User: A tryptophan sits just ahead of the paired cysteines in this target, a thioredoxin family protein from Neorhodopirellula lusitana. How does a 70-residue minibinder meet it?

Target: MKSSTTIRFTTALLFAITIATSTVQAEIPWQRSPERTLQSARQSGKPIVVFVTTQWCHYCQKMKKQTWSDGQVQATISRDFEPLMLDGDKDQQIVKQLGIRGYPATLVYDSHGSFLAMKSGFMTPEVATNWLSATRRR

Starting binder: QYEYYDAYSPKRQAFRRLFYATKDALKNGELRNNPELLKAAKEAMREYADDESPEEFDEFFEDMVEDALA

Co-folded model of the target and the binder:
């Protein structure tokens, strides 16, 4: 009786600790509102990473499947950035204001909304990780 | 004055229009039980596809179909 109860508590604790320490990379929580994202960035002090895409852009979908789904890229963005996604057809006004000339495009703004960097075109996970890390030093 | 997306070349504009027309037709059921019309739409879109390999275009097209029918 007491031995069975002690085993249950010990097993549950070890199982809970194991689950809590298991790191599964979470999908990037892309925001859709520029205003909310800037508000979050001002509060957190993190720069904003903006991914500009369209549904008909083949390389944009490839980047979603390969780059933004990569565990190291996901960890980098979750740790260091506020993530915003814009669609060039749905968000035409702001995408024009950003000066986007083609898709995909990735931009970084500081926590106050000042432009830091832009990368045009597809990035592999390794290129994206390195590029994002370099923009943090600005 | 510079106010346009350079990515909207005539070929890419045609592809964009075909993409949304096909996707909308799938959502509305207009291509339902019409595999020959869906094949014709795919072939039309392939003609305006830019630099995709045949395999990459096929995967992209199937992803569009799955998304439209979800």
């Amino acid at each position: 009786m007491k031995s069975s109860t002690t085993i249950r508590f010990t097993t549950a604790l070890l199982f809970a600790i194991t689950i809590a320490t298991s790191t599964v990379q979470a999908e990037i929580p892309w925001q859709r509102s520029p205003e909310r994202t800037l508000q979050s960035a001002r509060q957190s002090g993190k720069p904003i990473v903006v991914f500009v895409t369209t549904q008909w852009c083949h390389y944009c979908q490839k980047m979603k499947k390969q780059t933004w789904s990569d565990g190291q890229v996901q960890a980098t963005i979750s740790r260091d950035f506020e993530p915003l996604m814009l669609d060039g057809d749905k968000d035409q006004q702001i995408v024009k204001q950003l000066g986007i000339r083609g898709y995909p495009a990735t931009l970084v703004y500081d926590s106050h909304g000042s432009f830091l960097a832009m990368k045009s075109g597809f990035m592999t996970p390794e290129v994206a990780t390195n590029w994002l890390s370099a923009t943090r030093r600005r | 004055q510079y106010e346009y997306y350079d990515a909207y070349s005539p070929k890419r504009q045609a592809f964009r229009r075909l993409f949304y027309a096909t996707k909308d037709a799938l959502k509305n059921g207009e291509l339902r039980n019409n595999p020959e019309l869906l094949k014709a739409a795919k072939e039309a879109m392939r003609e305006y596809a830019d630099d995709e390999s045949p395999e990459e275009f096929d995967e992209f097209f199937e992803d569009m179909v799955e998304d439209a029918l979800a």

Expert: That is target W56, a loop residue contacted by binder F15, R16, F19 and Y20 from helix 1 and F60 from helix 3. All structures and outcomes here come from computational prediction, not measurement.

User: What happens with R16→Q and F19→Y together?

Expert: The design is predicted to bind far worse. Q16 still touches target W56, but its salt bridge to target D89 becomes a hydrogen bond. Y19 meets target Q55 and W56 as phenylalanine does. The lost charge or the added hydroxyl could be responsible, and neither substitution is kept.

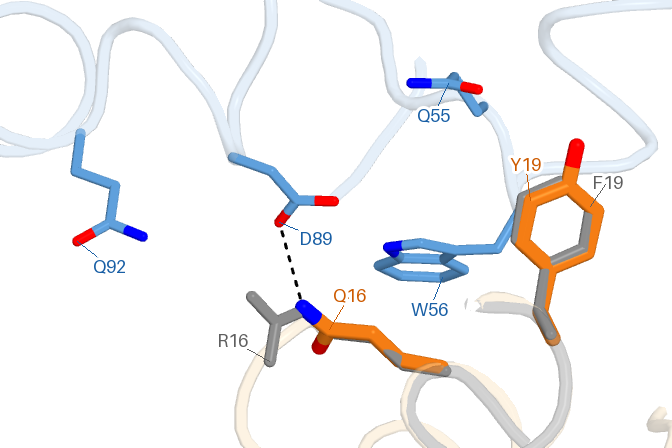
R16→Q and F19→Y near target Q55, W56 and D89, with old side chains gray, new ones orange and target residues blue. Only one of the repeated predictions is pictured each time, with dashes for its possible hydrogen bonds; the text counts only contacts that most of the models share.

User: And Y20→R?

Expert: The modelled interface deteriorates sharply. Tyrosine rests against target Q55, W56 and D89 and hydrogen-bonds to D89. Arginine offers only a salt bridge to D89, apparently a poor trade for the ring's packing.

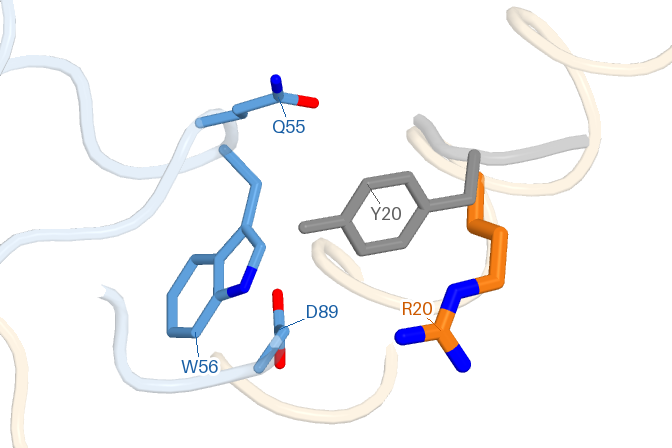
Y20→R beside target Q55, W56 and D89.

User: What about R12→S, also in helix 1?

Expert: This is expected to be a stronger binder, and becomes the best design so far. Arginine has no stable target contact, whereas serine sits against target W56. Binder Y4 also gains a hydrogen bond to the backbone of target G102. The smaller side chain may let the binder settle closer.

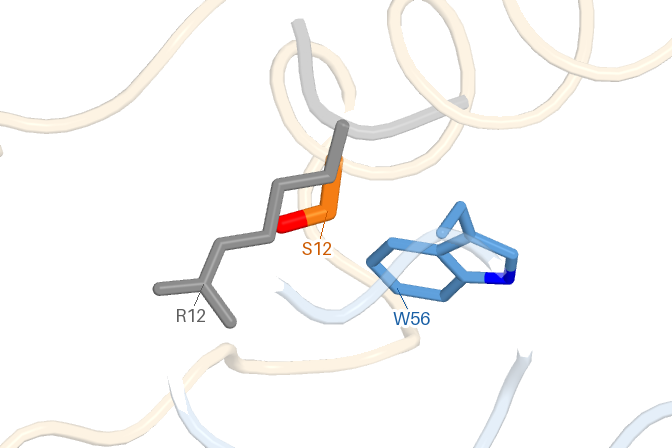
R12→S beside target W56.

User: With S12 in place, what does Y20→V do?

Expert: It is predicted to be deleterious. Valine loses tyrosine's contacts with target Q55, W56 and D89, probably being too short. Binder R16 also stops packing against D89.

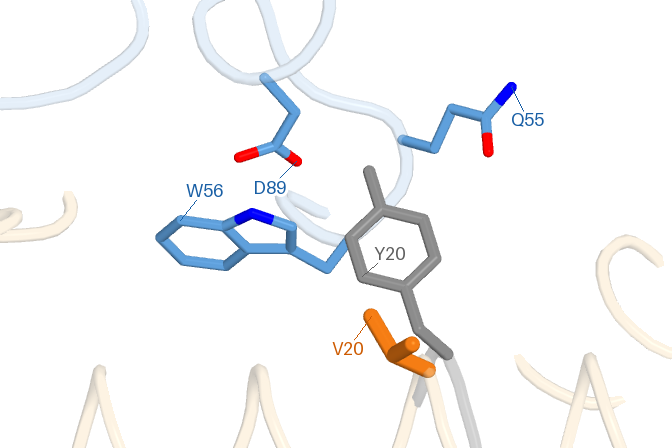
Y20→V near target Q55, W56 and D89.

User: How about R16→Q alone?

Expert: The design is expected to be a weaker binder. Glutamine stays against target W56 but loses D89, suggesting that the charge pair matters. Binder S12 and Y20 also lose some packing, while Y4 and A7 gain some.

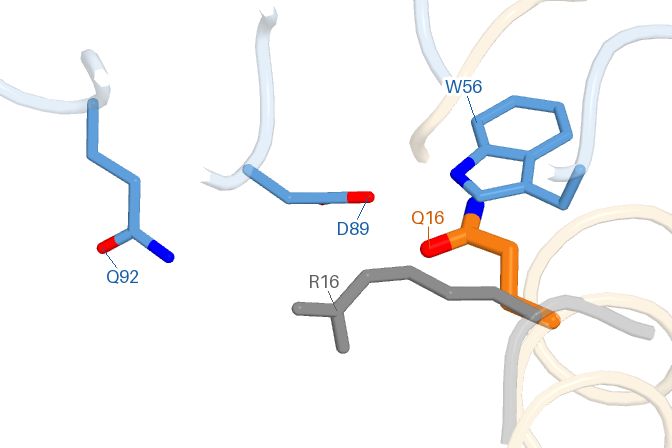
R16→Q near target W56, D89 and Q92.

User: And R16→Y with E52→L?

Expert: The modelled interface deteriorates. Y16 touches target W56 but cannot form the salt bridge to D89, while loop residue L52 keeps glutamate's contact with target H58. Binder E56 loses a salt bridge to target K62, though other contacts appear. The result fits a need for arginine at 16, without isolating it.

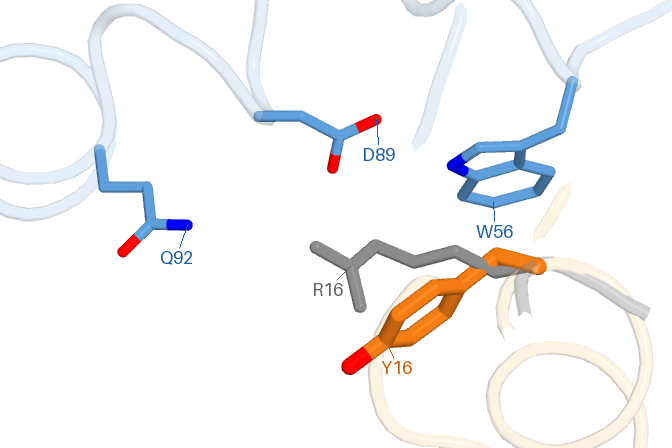
R16→Y near target W56, D89 and Q92.

User: What follows from E3→N with F19→R?

Expert: The design is predicted to bind much worse, and has no reliable placement on the target. Beforehand, loop residue E3 touches target Y59, forms a salt bridge with K62 and bonds backbone to backbone with F122, while binder F19 lies on target Q55 and W56. Putting a charge in place of that ring may be costly, but the two effects cannot be separated.

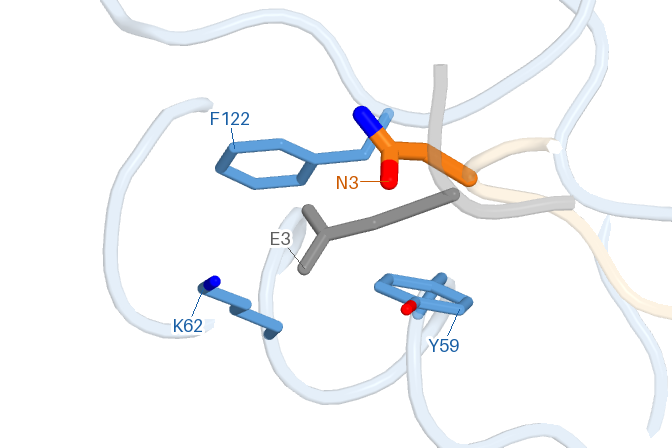
E3→N with target Y59, K62 and F122.

User: What about D50→S?

Expert: It is predicted to be neutral. Both side chains only graze target Y59 from their loop. Binder D51 gains a hydrogen bond to Y59 without evident benefit, and D50 stays.

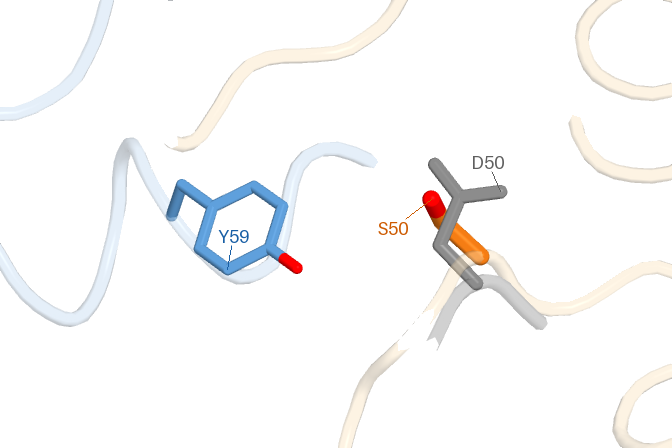
D50→S near target Y59.

User: And Y5→V, in the N-terminal loop?

Expert: The modelled interface improves, making this the best design so far. Valine keeps tyrosine's contacts with target W56, C57 and Y59, and its backbone hydrogen bond with Y103. It gives up target H58 but packs against Y103, and binder E3 now rests on target F122. A compact, branched side chain may fit better among these rings.

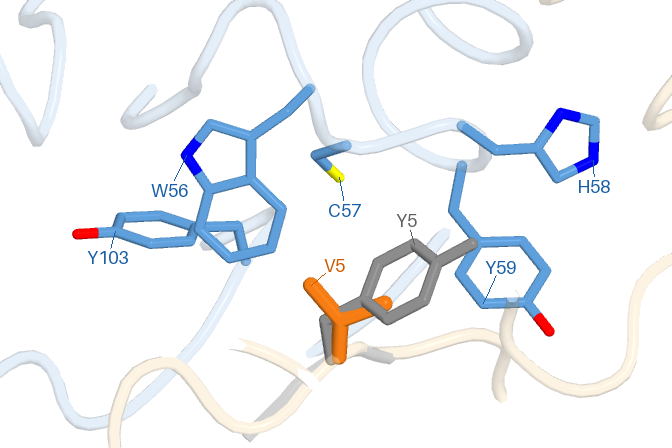
Y5→V among target W56, C57, H58, Y59 and Y103.

User: With V5 carried forward, how does D51→Q fare?

Expert: Predicted binding is essentially unchanged, so D51 stays. Aspartate only brushes target Y59 here and glutamine has no lasting contact, so little seems to be at stake.

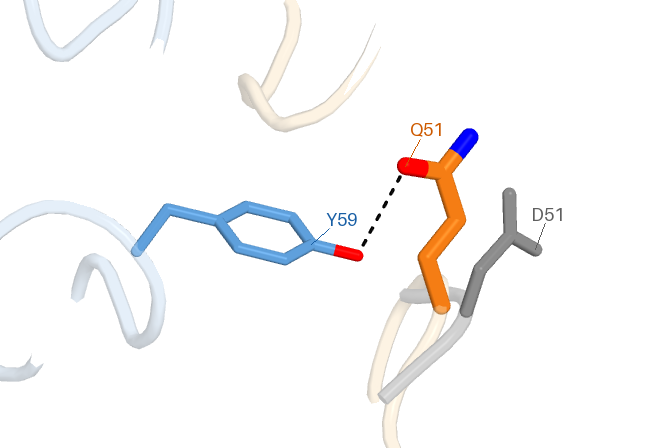
D51→Q near target Y59.

User: What does A7→P do?

Expert: It is predicted to be neutral and is not kept. Lacking an amide hydrogen, proline loses this loop position's backbone bond to target R101. Binder Y4 also loses its bond to target G102, and binder Y8 its contact with R101. Proline retains target Y103 and adds packing on W56, which may compensate.

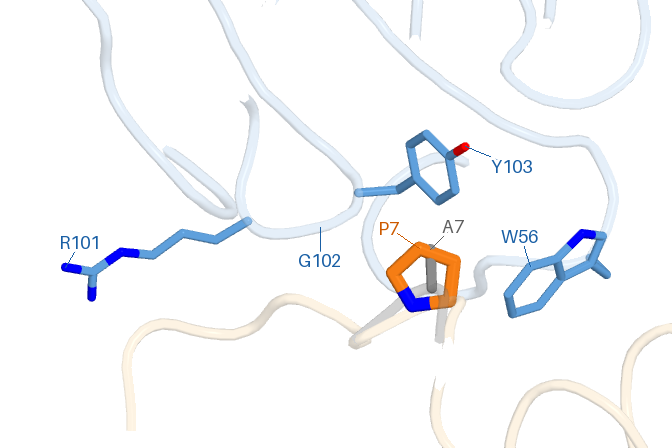
A7→P among target W56, R101, G102 and Y103.

User: And Y20→G?

Expert: The design is predicted to bind worse. Glycine has no side chain to meet target Q55, W56 or D89, and may also loosen the helix. Binder Y4 shifts too, leaving target S120 and G121 and its bond to G102 for contact with Y103.

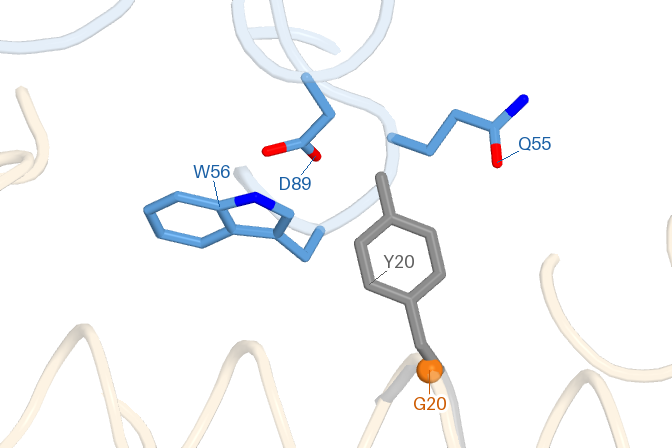
Y20→G near target Q55, W56 and D89.

User: What about Y4→F?

Expert: The modelled interface holds about level, and Y4 stays. Phenylalanine loses the hydrogen bond to target G102 and the contact with S120, but still covers G102 and G121 and adds R101. The hydroxyl appears dispensable.

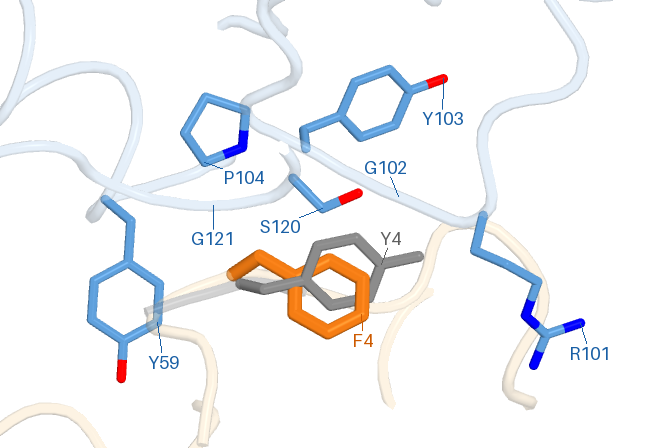
Y4→F near target R101, G102, S120 and G121.

User: How do F19→M and D50→V do together?

Expert: They are expected to give a weaker binder. M19 still meets target Q55 and W56, and position 50 goes from grazing target Y59 to grazing H58. These contacts do not explain the drop. Flexible methionine may fit less well than a ring, but valine could also contribute.

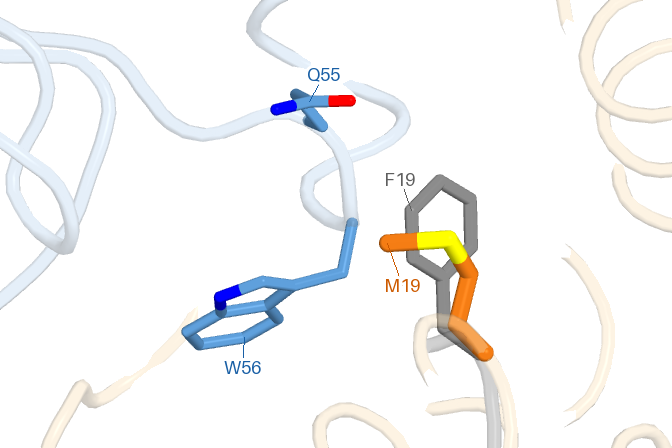
F19→M beside target Q55 and W56.

User: And E3→G with E52→M?

Expert: This design is predicted to bind better, and both substitutions are kept. G3 retains the backbone bond to target F122 but loses the packing on Y59 and F122 and the salt bridge to K62. M52 touches target H58, as glutamate does. The contacts offer no clear reason for the gain, and neither substitution can take sole credit.

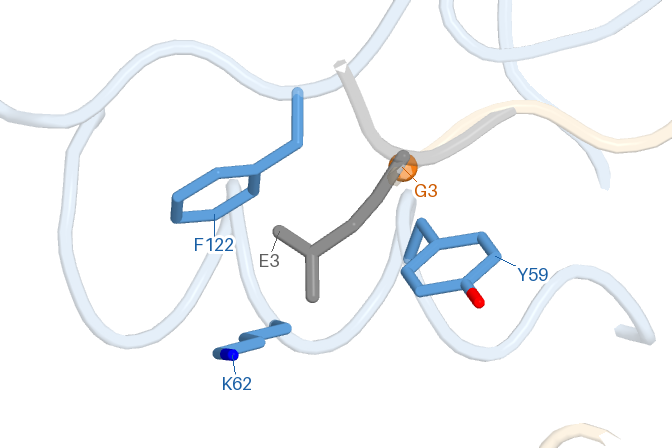
E3→G near target Y59, K62 and F122.

User: What about Y2→I?

Expert: It is predicted to be neutral, so Y2 stays. Tyrosine lies against target Y59, while isoleucine only skims target F122, suggesting that this contact near the chain's end adds little.

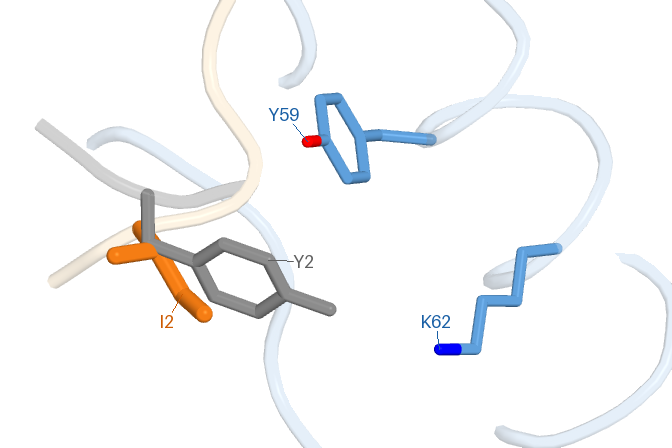
Y2→I near target Y59 and K62.

User: Which design is best overall?

Expert: The one combining E3→G, Y5→V, R12→S and E52→M. It is predicted to bind far better than the start, with a confidently modelled interface.

Its sequence: QYGYVDAYSPKSQAFRRLFYATKDALKNGELRNNPELLKAAKEAMREYADDMSPEEFDEFFEDMVEDALA

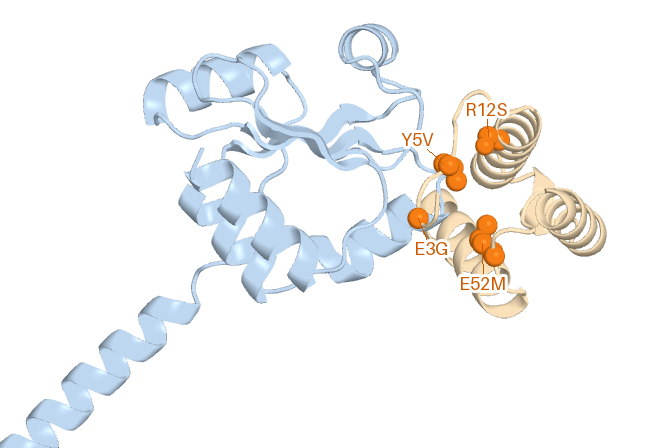
The final complex, target pale blue and binder pale orange, with side chains that differ from the start as orange spheres.

User: So what does this target want from a binder?

Expert: The predictions favor surrounding target W56 with binder F15, R16, F19, Y20 and F60, plus a small serine at 12. Arginine at 16 and tyrosine at 20 also engage target D89. Phenylalanine is the safest choice at 19, though its replacements all come paired with other substitutions.

In the binder's N-terminal loop, they favor compact valine at 5, accept either tyrosine or phenylalanine at 4, and support glycine at 3 together with methionine at 52. This loop makes backbone bonds to target F122, Y103 and R101, though the last appears expendable. Binder K23 bonds to target Q55, and binder E59 and D63 pair with target K65, but their importance is untested. Positions 2, 50 and 51 seem to offer little.

The changes to avoid, by these predictions, are removing the positive charge at 16 and trading the ring at 20 for a small or charged side chain, even one that forms a new salt bridge.